# Shaping a nanobody against the chaperone NapD

The target, NapD from Desulfobulbaceae: MLVASGYVEVNEESELEQVKATLEADNIEVTEAQGVKIVFLIERDRAGEVKAALDGLKDIPGVRTVYLAYYSLECSDQEKDELLA

The starting nanobody: EVQLVESGGGTVQPGGSLRLSCEVSGTGFIALFMGWDRQAPGKQRELVATIAINGRTYYADSVKGRFAISRDKDKNTVYLEMNNLKPEDTAVYYCDVISINLEAGLSPRSWGQGTQVTVSS

Structure prediction before any mutation:
């Protein structure tokens, strides 16, 4: 399990709910939303999936800037099948 | 800006238990991740456990099944329950937080002063 978290800054407060709904439709958890900032958390099994989700944030209508706070591969060991008999 | 204060360290025998606490204080911040790192003499600092804002927990392989991380969101306090302690767990344990400030934006990772844990007979 790989994790990325940070926030997006929307152009105006009036776009906050639309951008939040788009994130949630893309299976991106919104953990906080206030003013023009939406705090997101992305959990995926593969690094390519995390990168694709991050890269897509800039393309969401209403998003001005994406700020990445945390990205770690060392937090992803729970999904491995290391317990295979 | 945030301040971190660790407590709960000490000396125990192998097989013993300790509970570490870290209070994170400040204004206008959201703690995205709170956690613990440790550094033994002559070794690099390593991640021990992290808890994300959504409650998901992450552990180093060396502590899985023995350590449990939790947080009290009302107090912005993170805890590390350490059970079945071994001599190799001896280290300085540092609390850390990755946060954002809703006015100032992203804050760098902040660290506590560290608390000593010693496991010896």
């Amino acid at each position: 399990m790989l994790v990325a978290s940070g926030y997006v800054e929307v152009n105006e407060e009036s776009e906050l709910e639309q951008v939040k709904a788009t994130l949630e439709a893309d299976n991106i958890e919104v953990t906080e939303a206030q003013g023009v900032k939406i705090v997101f958390l992305i959990e995926r099994d593969r690094a390519g999936e995390v990168k694709a989700a991050l890269d897509g944030l800039k393309d969401i209508p209403g998003v001005r800037t994406v700020y990445l706070a945390y990205y770690s591969l060392e937090c992803s060991d729970q999904e491995k099948d290391e317990l295979l008999a | 800006e945030v301040q971190l204060v660790e407590s709960g360290g000490g000396t125990v025998q192998p097989g013993g238990s300790l509970r570490l606490s870290c209070e994170v204080s400040g204004t206008g911040f959201i703690a995205l991740f709170m956690g613990w790192d440790r550094q033994a003499p002559g070794k690099q600092r390593e991640l021990v456990a992290t808890i994300a804002i959504n409650g998901r927990t992450y552990y180093a392989d060396s502590v899985k099944g023995r350590f449990a991380i939790s947080r009290d969101k009302d107090k912005n306090t993170v805890y590390l329950e350490m059970n079945n302690l071994k001599p190799e767990d001896t280290a300085v344990y540092y609390c850390d937080v990755i946060s954002i400030n809703l006015e100032a934006g992203l804050s760098p990772r902040s660290w506590g002063q560290g608390t000593q844990v010693t496991v010896s007979s």

Both chains are numbered sequentially, without antibody conventions. The nanobody sits on the target's β-strands, where V3, Y7, L41, A69 and Y70 offer hydrophobic surface and E29, E32 and E43 add negative charge. CDR1 and CDR3 cover much of the hydrophobic surface, while CDR2 reaches E29 and E43.

Every structure and binding outcome here comes from computation, not experiment. Mutations are always in the binder, and the starting design is the first lead.

## Variant 1

The mutations are F to L at position 33, N to G at 54, R to N at 56 and G to D at 105. F33 rests on target V3, S5 and Y70, and G105 grazes target Y7. N54 hydrogen-bonds to target E29, and R56 forms a salt bridge with target E43.

This variant plausibly binds worse, by prediction, and has no reliable pose. Losing polar partners for both glutamates may contribute.

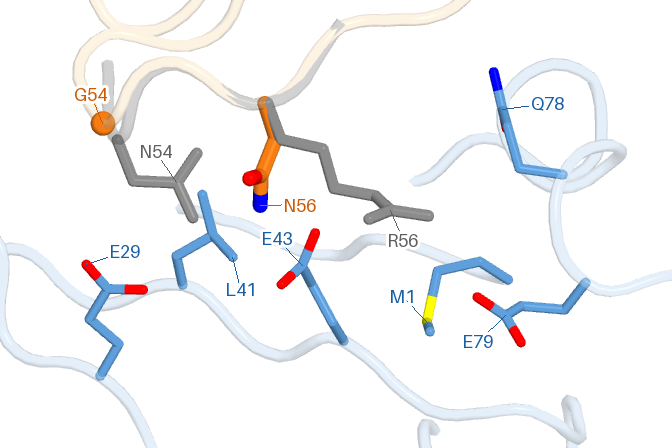
R to N at 56 and N to G at 54, overlaid on the lead's pose near target E29, L41 and E43, with old side chains gray, new ones orange and target residues blue. Only one of the repeated predictions is pictured each time, with dashes for its possible hydrogen bonds; the discussion ignores those that don't recur across predictions.

## Variant 2

A to L at position 52 enlarges a CDR2 residue that just brushes target L41.

Predicted binding strength holds about level. L52 reaches target V3 while binder R56 loses target M1, so gain and loss may cancel. The lead is unchanged.

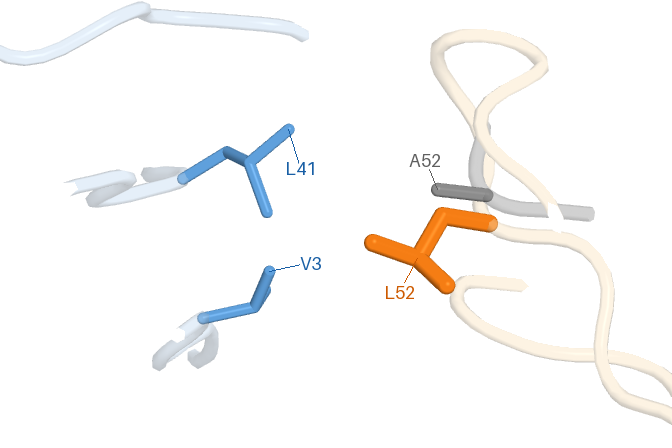
A to L at 52, beside target V3 and L41.

## Variant 3

I to L at position 100 moves the branch point of a CDR3 side chain lying against target Y7.

Per the model, recognition probably stays intact. L100 meets the same ring, which seems to accept either isomer. The mutation is not kept.

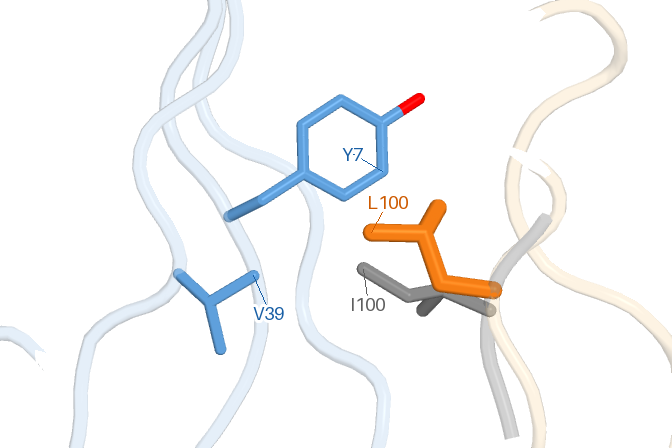
I to L at 100, beside target Y7 and V39.

## Variant 4

I to L at position 100 returns with L to Y at 106, where the leucine touches target A69.

The model suggests higher affinity, and this becomes the current lead. L100 now meets target Y7 and V39, and binder L102 adds packing against target Y7, K37 and V39, although R56 loses target M1. Y106 makes no lasting contact. Since L100 alone was neutral, the tyrosine may help indirectly, by reseating CDR3.

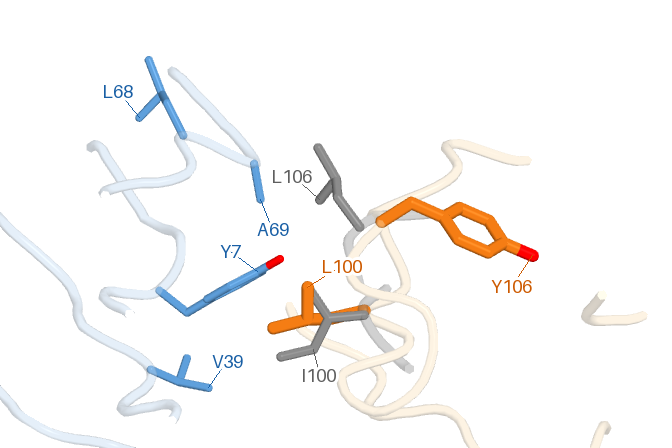
I to L at 100 and L to Y at 106, with target Y7, V39 and A69.

## Variant 5

The mutations are I to G at position 30, Y to D at both 58 and 59, and Y to Q at 106. I30 leans on target E32, while Y58 covers target V3 and hydrogen-bonds to E43. Y59 skims target E74, and Y106 has no regular partner.

The prediction is a large regression from the current lead, with no dependable placement. The aspartates may be repelled by the target's glutamates.

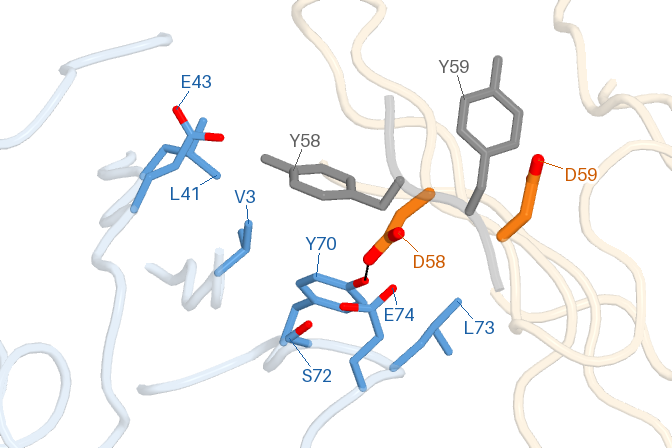
Y to D at 58 and 59, near target V3, E43 and E74.

## Variant 6

I to R at position 53 comes with R to N at 56. I53 lies against target T31, and R56 pairs with target E43.

Modelled binding is weaker and the pose uncertain. An arginine at 53 apparently cannot stand in for the salt bridge at 56, though either mutation could be responsible.

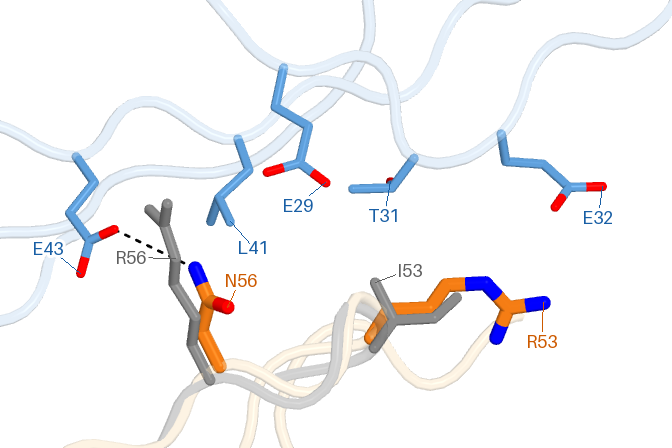
I to R at 53 and R to N at 56, near target T31 and E43.

## Variant 7

L to I at position 102 alters a residue nestled among target Y7, Q34, K37 and V39, its backbone hydrogen-bonded to K37.

Predicted binding strength shrinks, and no trustworthy pose emerges. Hydrophobicity hardly changes, so shape probably matters: branching next to the backbone may disturb the fit or the hydrogen bond.

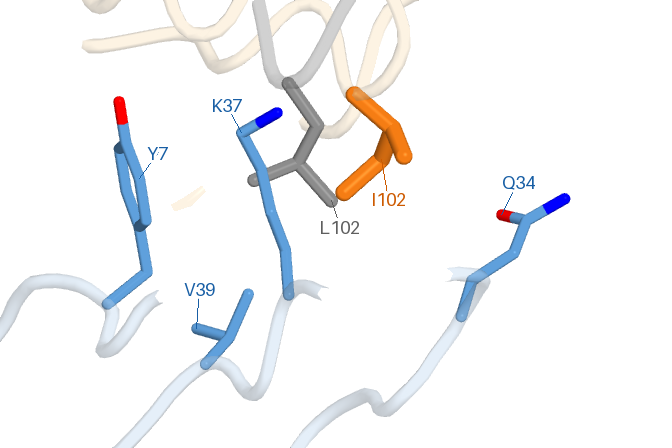
L to I at 102, among target Y7, Q34, K37 and V39.

## Variant 8

Here we have F to T at position 33, A to M at 52, Y to E at 58 and Y to R at 59. F33 and Y58 share target V3, with Y58 also bonding to E43. A52 and Y59 sit at the fringes of target L41 and E74, respectively.

Per the model, recognition is probably impaired, and the placement is unclear. One suspect is binder E58, which puts an acid where a donor served target E43.

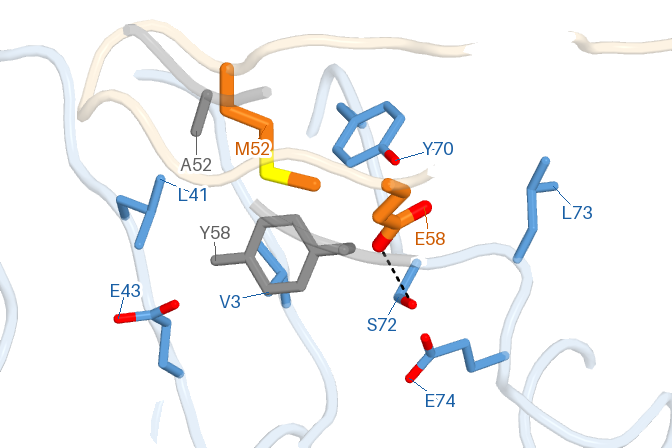
Y to E at 58 and A to M at 52, near target V3, L41 and E43.

## Variant 9

The mutations are L to E at position 32, F to Y at 33, N to Y at 54 and Y to E at 58. L32 lightly touches target S5, V39 and A69, and F33 meets target V3, S5 and Y70. N54 and Y58 bond to target E29 and E43.

The model suggests much lower affinity, without settling on a pose. Adding acids to a hydrophobic, already acidic face is a likely cost.

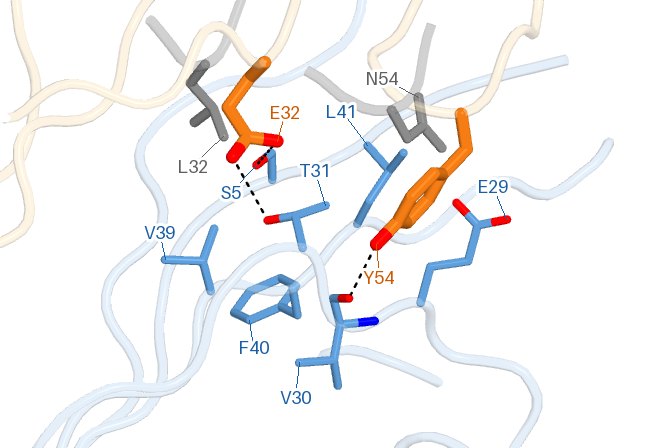
N to Y at 54 and L to E at 32, near target S5, E29 and V39.

## Variant 10

S to I at position 107 replaces a small CDR3 residue that sits against target A69.

This is a predicted step back from the current lead, with no convincing pose. The spot may be too tight for isoleucine, or may need the serine hydroxyl.

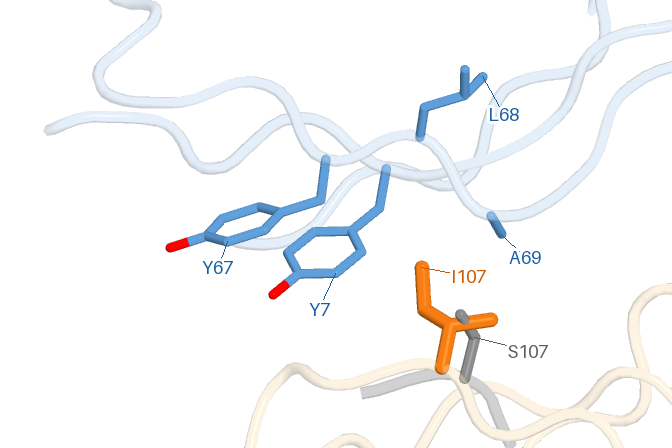
S to I at 107, beside target Y67, L68 and A69.

## Variant 11

This combines T to Y at position 50, I to T at 53, L to F at 100 and Y to W at 106. T50 grazes target Y70, I53 meets target T31, and L100 contacts target Y7 and V39. Y106 lacks a steady partner.

The nanobody is expected to bind far worse, and its position is unresolved. The larger rings may crowd the interface, but no single mutation can be blamed.

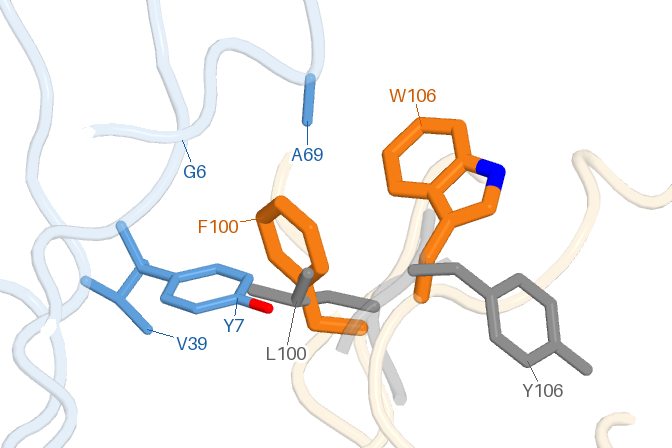
L to F at 100 and Y to W at 106, near target Y7, V39 and A69.

## Variant 12

I to R at position 53 is paired with Y to Q at 58. The old residues contact target T31, and target V3 and E43, respectively.

Predicted binding strength falls sharply, leaving no credible pose. Glutamine can donate a hydrogen bond but lacks a ring to cover target V3. R53, shared with variant 6, is also suspect.

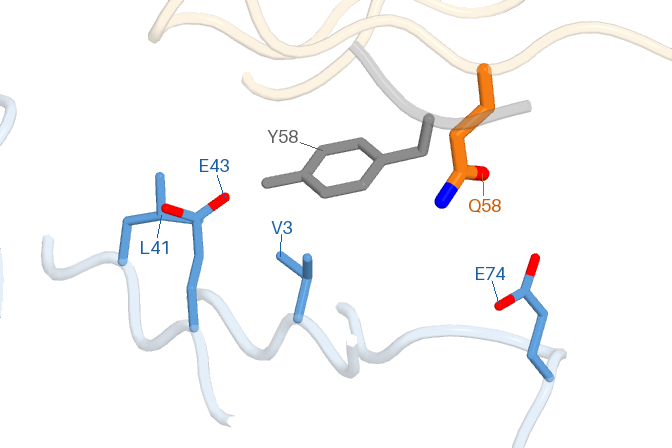
Y to Q at 58, near target V3 and E43.

## Variant 13

The mutations are F to V at position 33, A to L at 52, S to T at 99 and A to L at 104. F33 spans target V3, S5 and Y70, A52 brushes target L41, and S99 and A104 make no consistent contact.

Per the model, recognition is probably enhanced, and all of these pass into the current lead. V33 retains only target Y70, while L52 covers target V3 and L41. T99 and L104 stay off the target, but binder L100 now reaches target Y67 and S107 hydrogen-bonds to it. Leucine at 52 was neutral in variant 2, so the smaller V33 may make room for it, though the credit cannot be divided.

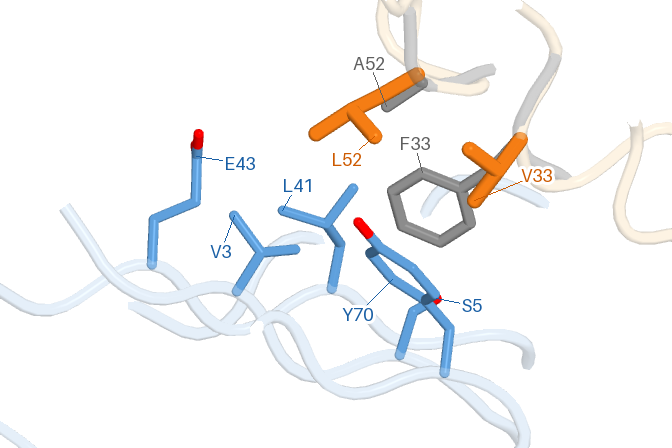
F to V at 33 and A to L at 52, with target V3, L41 and Y70.

## Variant 14

This takes L to P at position 52, N to E at 54, Y to L at 58 and Y to K at 106. L52 and Y58 share target V3, N54 and Y58 bond to target E29 and E43, and Y106 skims target Y67.

The model suggests far lower affinity and cannot place the binder firmly. Proline may distort CDR2, and binder E54 would face the like-charged target E29.

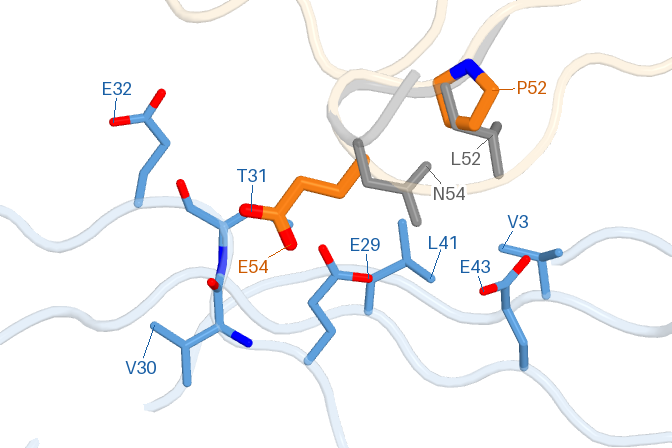
N to E at 54 and L to P at 52, overlaid on the lead's pose near target V3, E29 and L41.

## Variant 15

N to W at position 54 accompanies L to Q at 102. N54 bonds to target E29 beside L41, and L102 nestles among target Y7, Q34, K37 and V39.

The prediction falls well behind the current lead, with the pose in doubt. Tryptophan may be too bulky, and glutamine probably suits leucine's largely nonpolar niche poorly.

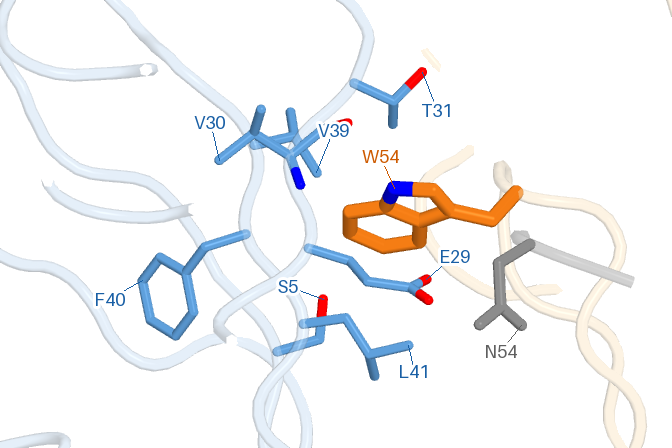
N to W at 54, near target E29, T31 and L41.

## Variant 16

P to L at position 108 changes a CDR3 residue with no persistent target contact.

The modelled nanobody plausibly binds better, and becomes the current lead. L108 also stays off the target, but the backbone of binder G105 gains a hydrogen bond to target Y7, while L100 loses target Y67. Removing proline's constraint may let the loop settle differently.

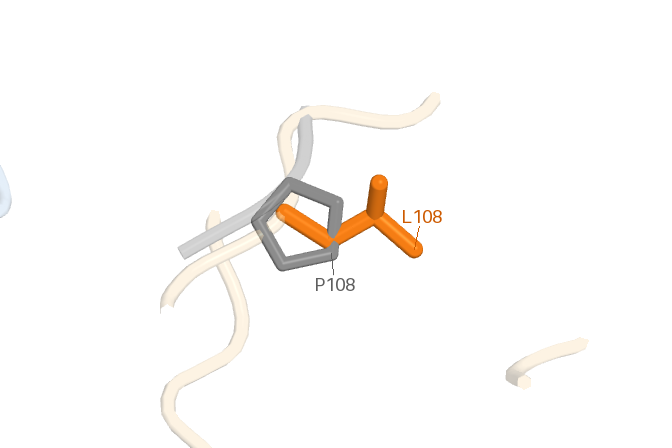
P to L at 108, with no target residue close enough to draw.

## Variant 17

V to P at position 33 comes with S to R at 107. V33 touches target Y70. S107 lies against target Y67 and A69, bonding to Y67 through both backbone and side chain.

Predicted binding strength drops steeply, and no pose is well supported. Arginine may overfill position 107, as isoleucine perhaps did, and proline could strain the backbone at 33.

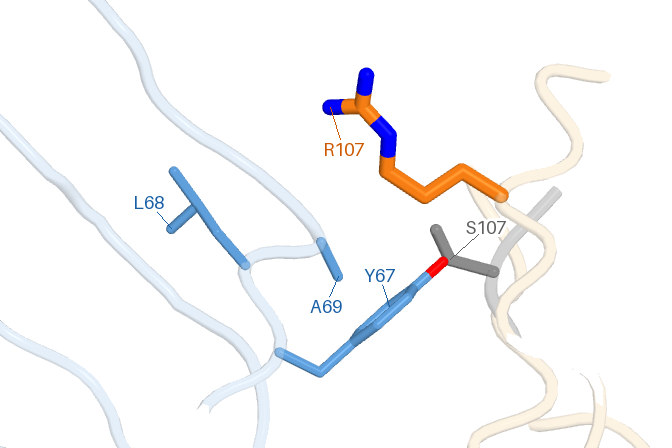
S to R at 107, overlaid on the lead's pose beside target Y67 and A69.

## Variant 18

I to S at position 30 joins N to Y at 54. I30 leans on target E32, and N54 hydrogen-bonds to target E29.

Per the model, recognition is probably severely impaired. S30 scarcely reaches target E32, which binder L102 now contacts. Y54 lies against target E29, T31 and L41, and trades the E29 bond for one to the backbone of target V30. The added contacts apparently do not repay the losses, though they do not explain so large a drop.

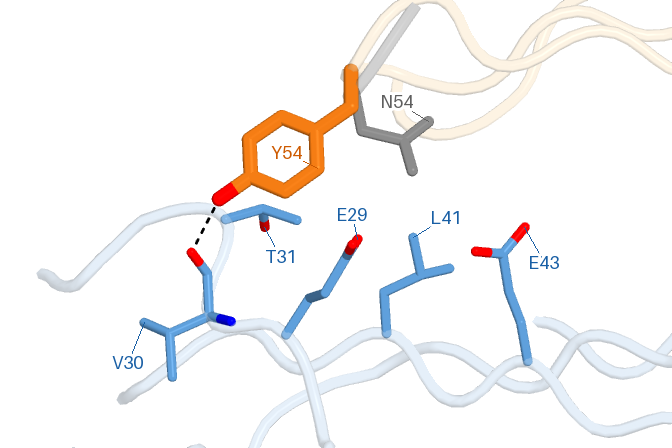
N to Y at 54, with target E29, V30, T31 and L41.

## What NapD wants from a binder

The best design is variant 16: EVQLVESGGGTVQPGGSLRLSCEVSGTGFIALVMGWDRQAPGKQRELVATILINGRTYYADSVKGRFAISRDKDKNTVYLEMNNLKPEDTAVYYCDVITLNLELGYSLRSWGQGTQVTVSS

It carries V33, L52, T99, L100, L104, Y106 and L108. It is predicted to bind far better than the start, with moderate confidence in the interface.

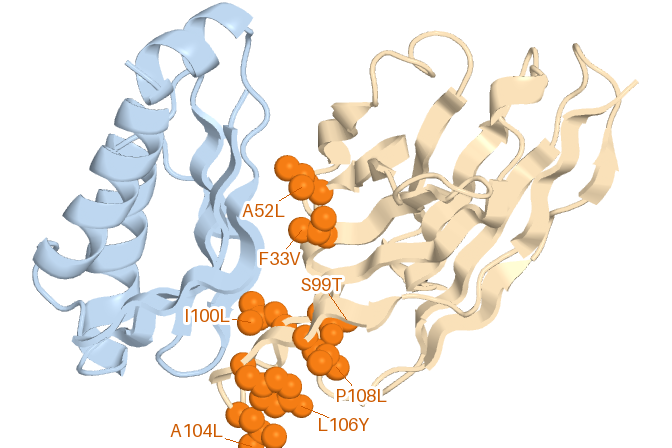
The final complex, with the target pale blue, the binder pale orange and side chains that differ from the start as orange spheres.

The predictions favor aliphatic side chains over the target's strands: binder V33 on Y70, L52 on V3 and L41, L100 on Y7, and L102 among Y7, Q34, K37 and V39. At 102, even isoleucine is disfavored. Position 107 seems to need something small and polar, like the serine that bonds to target Y67.

Along the acidic edge, they favor keeping binder N54 for target E29, and R56 and Y58 for target E43, with I30 and I53 resting on target E32 and T31. These positions changed only in combination, so their individual importance is less certain.

The predictions argue against acids facing the target's glutamates, prolines at 33 or 52, and extra bulk at 54 or 107, although only the last was tested alone. They also favor tuning CDR3 residues off the interface, such as 106 and 108, which appear to help their neighbors meet the target.